A protein surface rich in arginine and lysine poses an awkward chemical problem. These side chains end in charges that need water or a polar partner, yet their long hydrocarbon stems can also be packed against. The site considered here, on a nucleic acid-binding protein from Streptomyces, mixed such residues with leucines, valines and serines along its helices and included a loop bearing tryptophan.

The target sequence was: MATTYDFPSDLRAGQEELHQVRAELSALLKRLPWSVEPLDGFSDDSGWRKVERPASPGWTADEQAEVEKLRRREHELAVFVSGHRFWAETAATDRVEARMRLKHAHEAPPPGEDAQHRP

The starting design, a minibinder of 77 residues, was: MKTIKELTIEFLDDLNKKPIFPEFKKSLKKAKKEIEKSKDPNDINLYYQILYKLLVKGEKKEPDFALDVLEFKDKVF

All structures and outcomes were computed, so each verdict describes the predicted quality of an interface and rests on no experiment. Each variant was made from the best design so far, called the parent, and compared with it.

The first variant changed leucine 70 to tryptophan in the binder's fourth helix, where the leucine lay against Arg22, Leu25 and Ser26 of the target. The swap was predicted to be strongly deleterious, and the binder could no longer be placed with confidence. The indole ring was probably too large for a space bounded by a target helix.

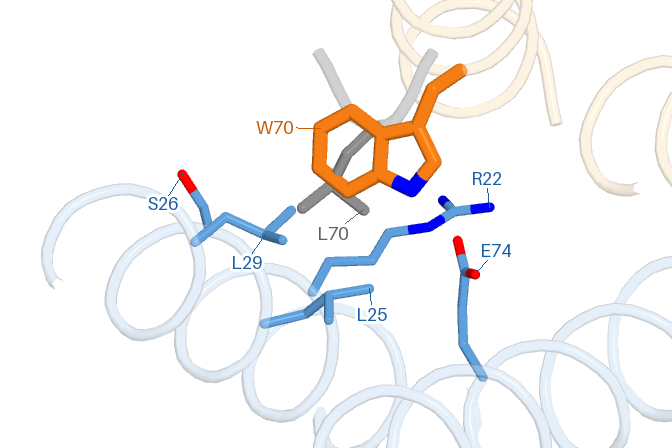
Leucine 70 to tryptophan, with the old side chain in gray, the new one in orange, and target residues Arg22, Leu25, Ser26, Leu29 and Glu74 in blue. In every panel, a dashed line is a polar contact in that particular model; only those that persist from model to model count as bonds in the text.

Glutamate 62 to arginine reversed the charge of a binder loop residue that only grazed the target's Trp34. The predicted effect was neutral, and the parent was retained. The arginine found no lasting partner, and although contacts shifted elsewhere, the position seemed too peripheral for its charge to matter.

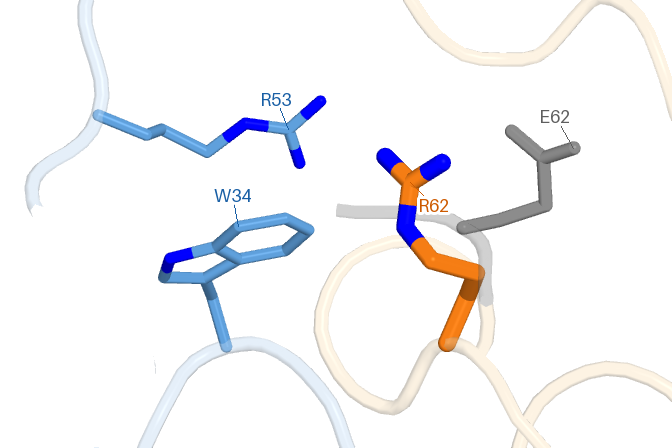
Glutamate 62 to arginine, shown with target residues Trp34 and Arg53.

At the binder's amino terminus, methionine 1 to tryptophan replaced a side chain that rested on the target's Val96. This was predicted to be deleterious. No reliable bound arrangement emerged, leaving the cause uncertain, though a rigid ring may have fitted less readily than the flexible methionine.

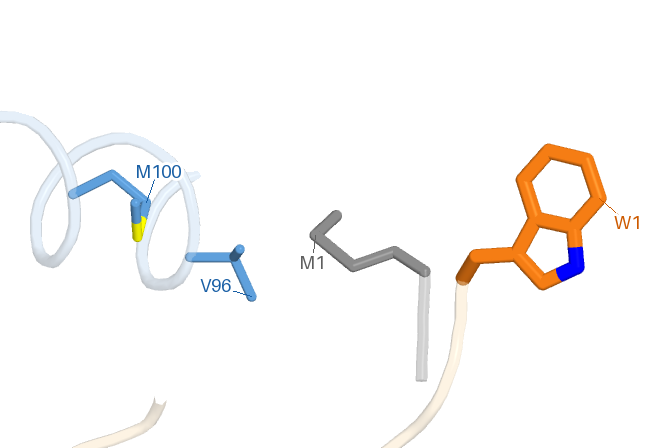
Methionine 1 to tryptophan beside Val96 and Met100 of the target.

In the binder's third helix, isoleucine 44 to glutamate introduced a charge where the isoleucine had packed against target residues Ser82 and Arg99. The prediction was deleterious, with no dependable model of the complex. Glutamate can pair with arginine, but here the loss of nonpolar packing and the cost of stripping water from a carboxylate may have outweighed any attraction.

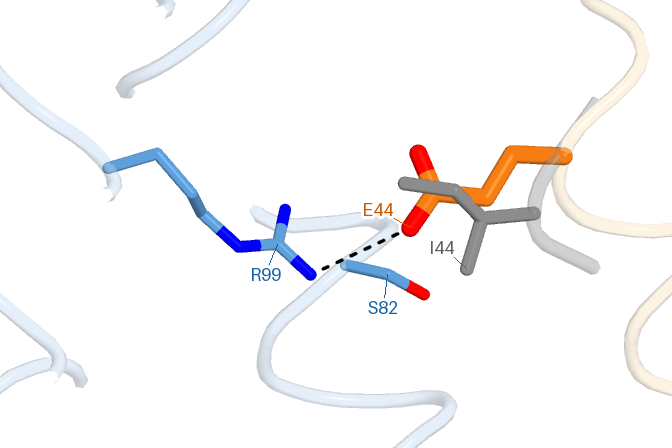
Isoleucine 44 to glutamate, with the target's Ser82 and Arg99.

The next variant combined tyrosine 48 to methionine with aspartate 74 to tyrosine. The binder's Tyr48 had hydrogen-bonded to target Arg22 and packed against Ala78, while its Asp74 had lain against that same arginine in a salt bridge and made a backbone hydrogen bond to target Lys103. Together the swaps were predicted to be neutral, and neither was kept. Met48 contacted the target's Ala78 and Val79, and Tyr74 leaned on its His19 and Arg22 while preserving the backbone bond. New packing may have offset the lost polar bonds, but the individual effects could not be separated.

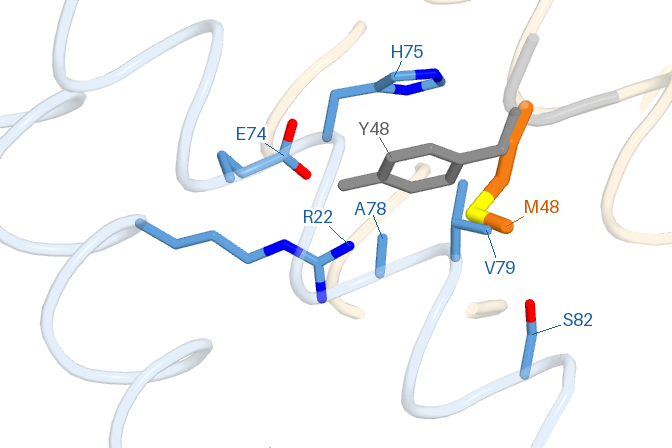
Tyrosine 48 to methionine among target residues Arg22, Glu74, His75, Ala78, Val79 and Ser82.

Phenylalanine 77 to leucine altered the binder's carboxyl-terminal residue, which made a backbone hydrogen bond to the target's Arg99. The swap was predicted to be beneficial, and this variant became the parent. Leucine kept the same bond, and the differences appeared elsewhere. Binder Pro63 gained packing against target Ser35 and Trp59, and binder Leu67 against target Ser26, while the binder's Lys60 and Ala66 lost packing contacts. The local contacts did not explain the gain, which may have reflected a small change in how the binder was seated.

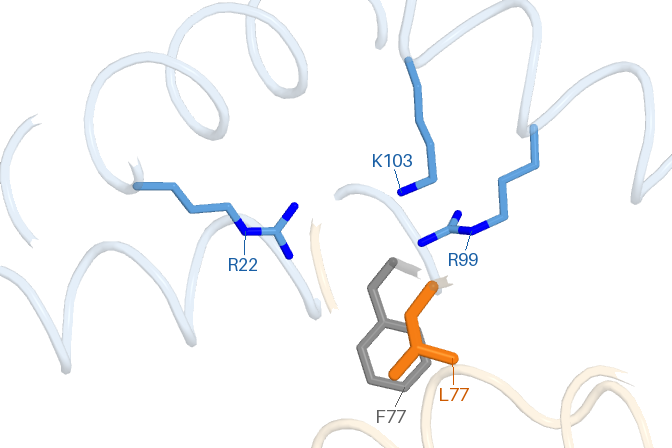
Phenylalanine 77 to leucine, shown with Arg22, Arg99 and Lys103 of the target.

At the start of the binder's fourth helix, proline 63 to lysine removed a ring that sat against the target's Trp34, Ser35 and Trp59. This variant was predicted to be neutral and was not carried forward. The lysine formed a main-chain hydrogen bond with the backbone of target Trp34. Unlike proline, lysine has an amide hydrogen to donate, and the new bond plausibly compensated for the lost packing.

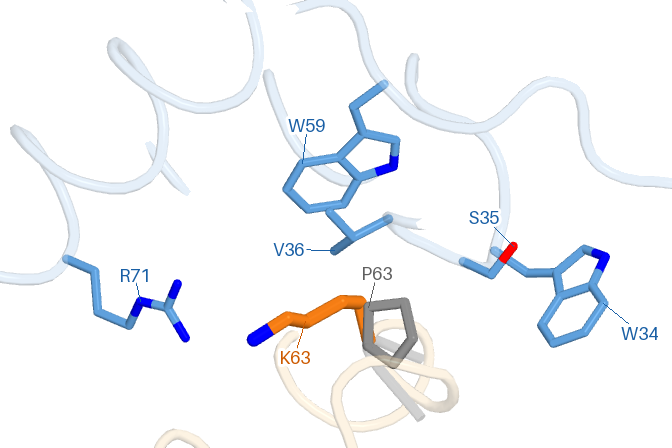
Proline 63 to lysine, with target residues Trp34, Ser35, Val36, Trp59 and Arg71.

Isoleucine 44 to alanine was then paired with leucine 67 to glutamine. On the target, the isoleucine had covered Ser82 and Arg99, and the leucine Ser26, Leu29 and Lys30. The pair was predicted to be strongly deleterious and yielded no trustworthy placement of the binder. Removing nonpolar surface from separate patches was a likely cause, although neither swap could be blamed alone.

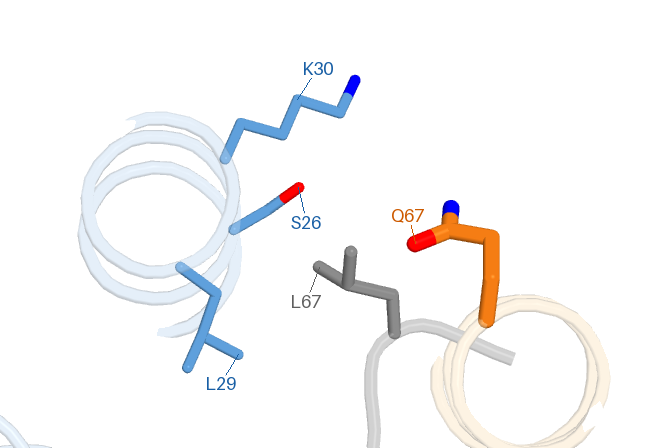
Leucine 67 to glutamine beside the target's Ser26, Leu29 and Lys30.

Leucine 67 to isoleucine moved the branch point of the binder side chain facing target Ser26, Leu29 and Lys30. The outcome was predicted to be neutral, so leucine stayed. Isoleucine still reached Leu29 and Lys30, though not Ser26, suggesting that an aliphatic group of the same volume served about equally well.

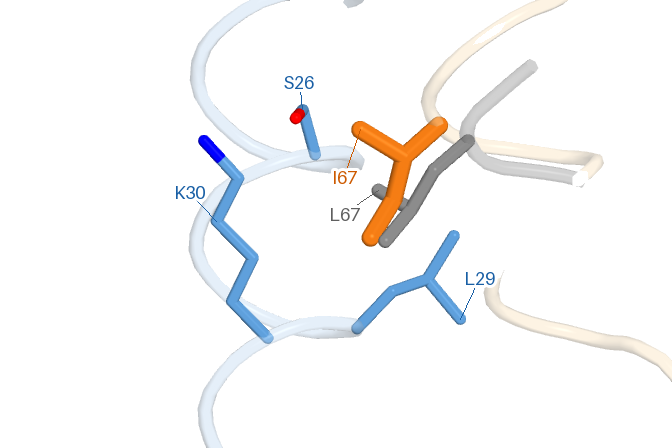
Leucine 67 to isoleucine, with target residues Ser26, Leu29 and Lys30.

Leucine 67 to phenylalanine put an aromatic ring in place of the side chain contacting that same target patch. A strongly deleterious effect was predicted, and the bound arrangement became uncertain. Since isoleucine had been tolerated, hydrophobicity alone seemed insufficient, and the larger, flat ring probably fitted poorly between the helices.

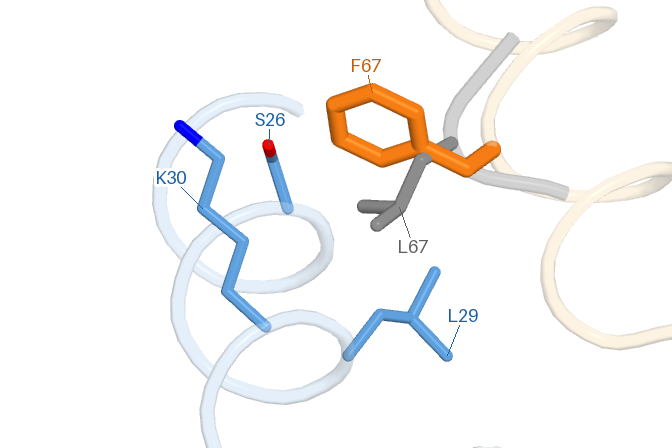
Leucine 67 to phenylalanine, shown with Ser26, Leu29 and Lys30 of the target.

Isoleucine 44 to serine substituted a small polar group for the binder residue resting on target Ser82 and Arg99. It was predicted to be deleterious. The serine hydrogen-bonded to Arg99 but did not reproduce the packing. Taken with the glutamate result, this implied that nonpolar bulk was worth more here than a polar partner for the arginine.

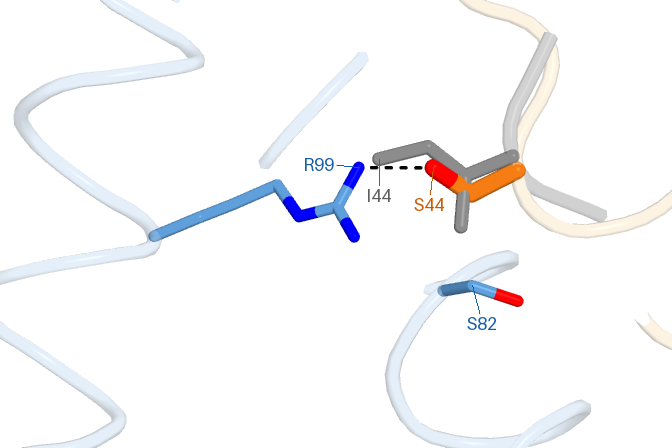
Isoleucine 44 to serine beside target residues Ser82 and Arg99.

In the binder's fourth helix, lysine 73 to leucine replaced a residue that formed a salt bridge with the target's Glu74 and a backbone hydrogen bond to its Lys103, while lying near the like charge of its Arg22. The swap was predicted to be strongly beneficial and was carried forward. Leu73 made backbone hydrogen bonds to target Arg22 and Lys103, and the binder's Tyr48 switched its hydrogen bond from target Arg22 to Glu74. Among other shifts, binder Ile4 and Phe21 gained packing against target Val96 and Arg53, respectively. Relief of repulsion probably outweighed the lost salt bridge, particularly as the glutamate acquired another partner.

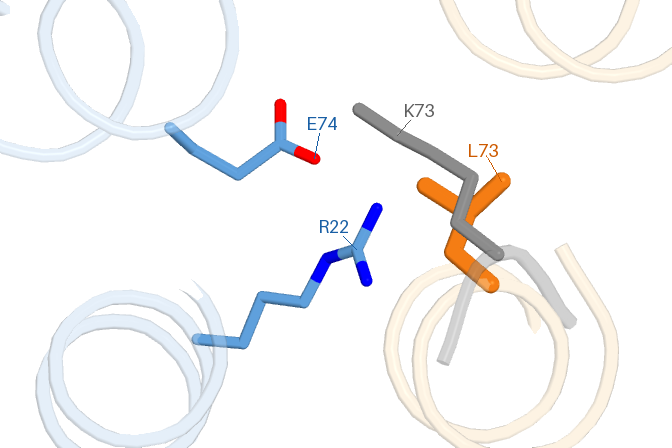
Lysine 73 to leucine, with the target's Arg22 and Glu74.

On this new parent, leucine 67 to tryptophan enlarged the binder side chain lying on target Ser26, Leu29 and Lys30. The predicted effect was strongly deleterious. Tryptophan touched Ser26 and Lys30 but lost Leu29, and the main-chain hydrogen bond between binder Lys60 and target Val36 disappeared. As with phenylalanine, the ring was probably too bulky, and it may have displaced the neighbouring part of the interface.

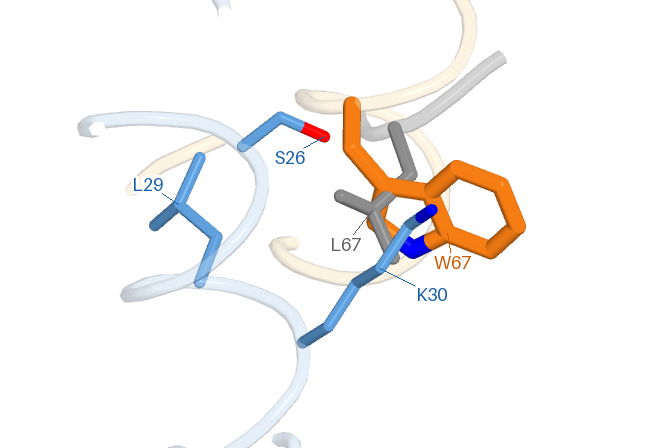
Leucine 67 to tryptophan among target residues Ser26, Leu29 and Lys30.

Another variant joined glutamate 59 to valine with proline 63 to lysine. In the parent, the glutamate had packed against target Leu29 and formed a salt bridge with target Arg71, while the proline rested on target Trp34. The combination was predicted to be beneficial and became the parent. Val59 settled against the target's Val67. Lys63 lay along target Leu29, Leu32, Pro33 and Trp34, hydrogen-bonded to the backbone of Leu29, Lys30 and Leu32, and paired its own main chain with that of Trp34. Nearby, binder Lys61 took over from Lys60 the backbone bond to target Val36.

The new lysine appeared to cap the end of a target helix, where exposed carbonyl oxygens suit a positive hydrogen-bond donor. However, that swap had been neutral on an earlier parent and the valine was never tested alone, so the benefit could be assigned only to the pair.

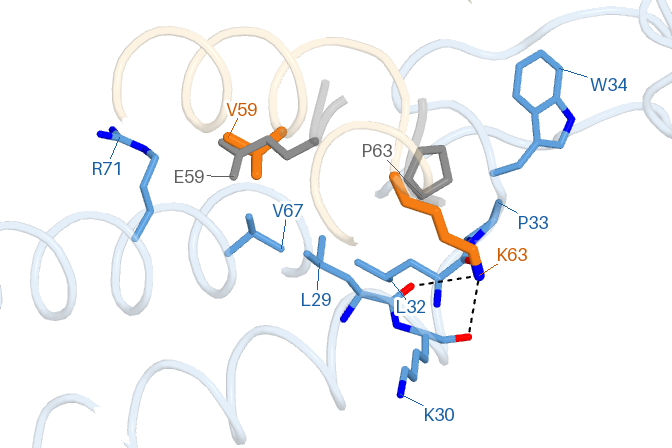
Proline 63 to lysine and glutamate 59 to valine, with target residues Leu29, Lys30, Leu32, Pro33, Trp34, Val67 and Arg71.

Phenylalanine 21 to tyrosine added a hydroxyl to a binder loop residue that leaned on the target's Trp34. The prediction was neutral, leaving the parent unchanged. Tyrosine only brushed target Trp34 and Leu39, consistent with a position at the rim that contributed little.

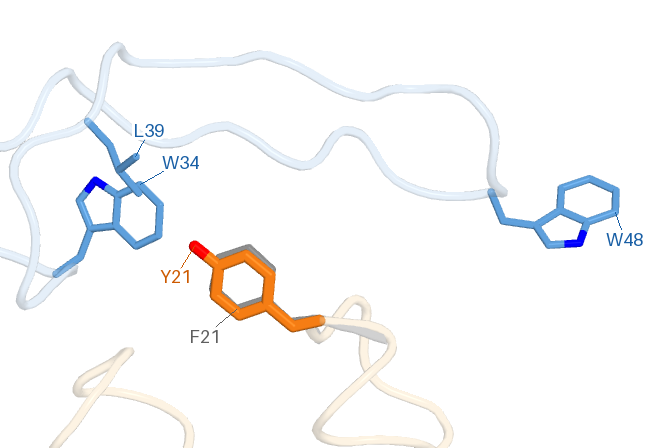
Phenylalanine 21 to tyrosine, shown with the target's Trp34, Leu39 and Trp48.

At the end of the binder's third helix, lysine 61 to valine changed the residue whose main chain was hydrogen-bonded to that of target Val36. This swap was predicted to be deleterious. The bond was lost, and valine made only glancing contact with target Trp34 and Ser35. Because valine branches close to the backbone, it may have disfavored the conformation that the bond required.

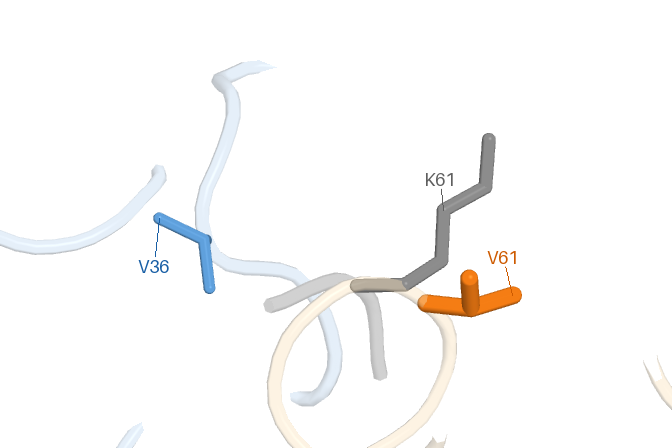
Lysine 61 to valine beside Val36 of the target.

Isoleucine 20 to leucine concerned a binder loop residue with no persistent target contact. It was predicted to be neutral and was not adopted. Leucine scarcely reached the target's Arg49, so exchanging these isomers presumably left the interface much as it was.

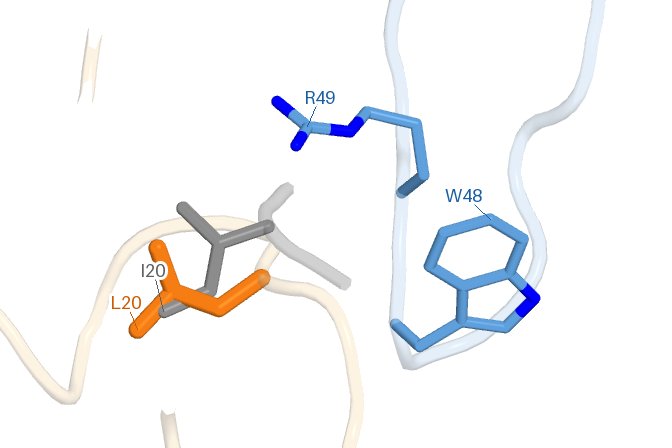
Isoleucine 20 to leucine, with target residues Trp48 and Arg49.

Aspartate 64 to glutamine removed a charge from the binder's fourth helix that had formed a salt bridge with the target's Arg53. The predicted effect was neutral, and aspartate was retained. Glutamine made no sustained contact, suggesting that the ion pair had added little, as is common when water competes for both charges.

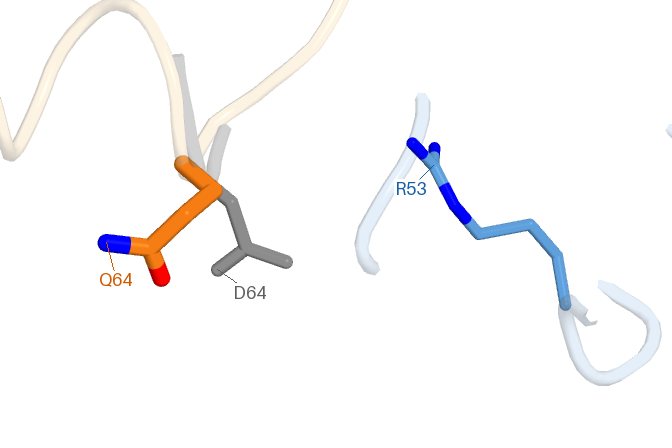
Aspartate 64 to glutamine, shown with the target's Arg53.

The best design overall carried phenylalanine 77 to leucine, lysine 73 to leucine, glutamate 59 to valine and proline 63 to lysine. Together these swaps were predicted to be strongly beneficial relative to the starting design, and the interface was modelled with confidence.

Its sequence was: MKTIKELTIEFLDDLNKKPIFPEFKKSLKKAKKEIEKSKDPNDINLYYQILYKLLVKGVKKEKDFALDVLEFLDKVL

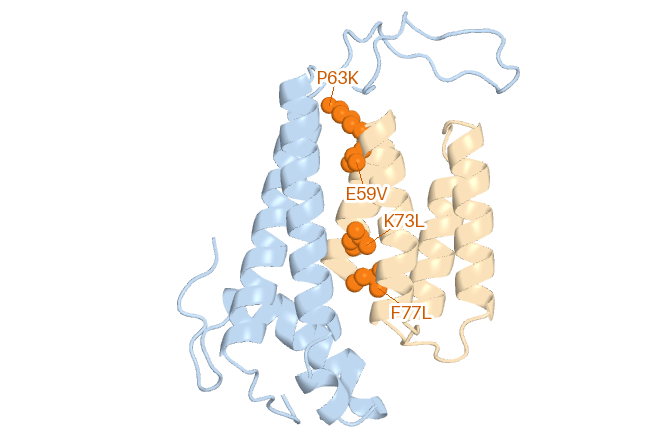
The whole final complex, with the target in pale blue, the binder in pale orange and the side chains that differ from the start as orange spheres.

The predictions favored an interface carried by medium-sized aliphatic side chains on the binder's third and fourth helices. These were Leu70 against target Arg22, Leu25 and Ser26, leucine or isoleucine at position 67 against target Leu29 and Lys30, and Ile44 against target Arg99. They also favored uncharged leucine over lysine at position 73, near target Arg22, and, for less evident reasons, leucine at position 77. Toward the target's Trp34 loop, they preferred the binder's Val59 and Lys63 as a pair, with Lys61 maintaining the main-chain bond to target Val36. Binder positions 20, 21, 62 and 64 tolerated the swaps tried, as did 48 and 74 when changed together. The features to avoid, according to the same predictions, were aromatic rings at binder position 67, tryptophan at 70 or 1, polar or acidic residues at 44, valine at 61, and a positive charge beside the target's Arg22.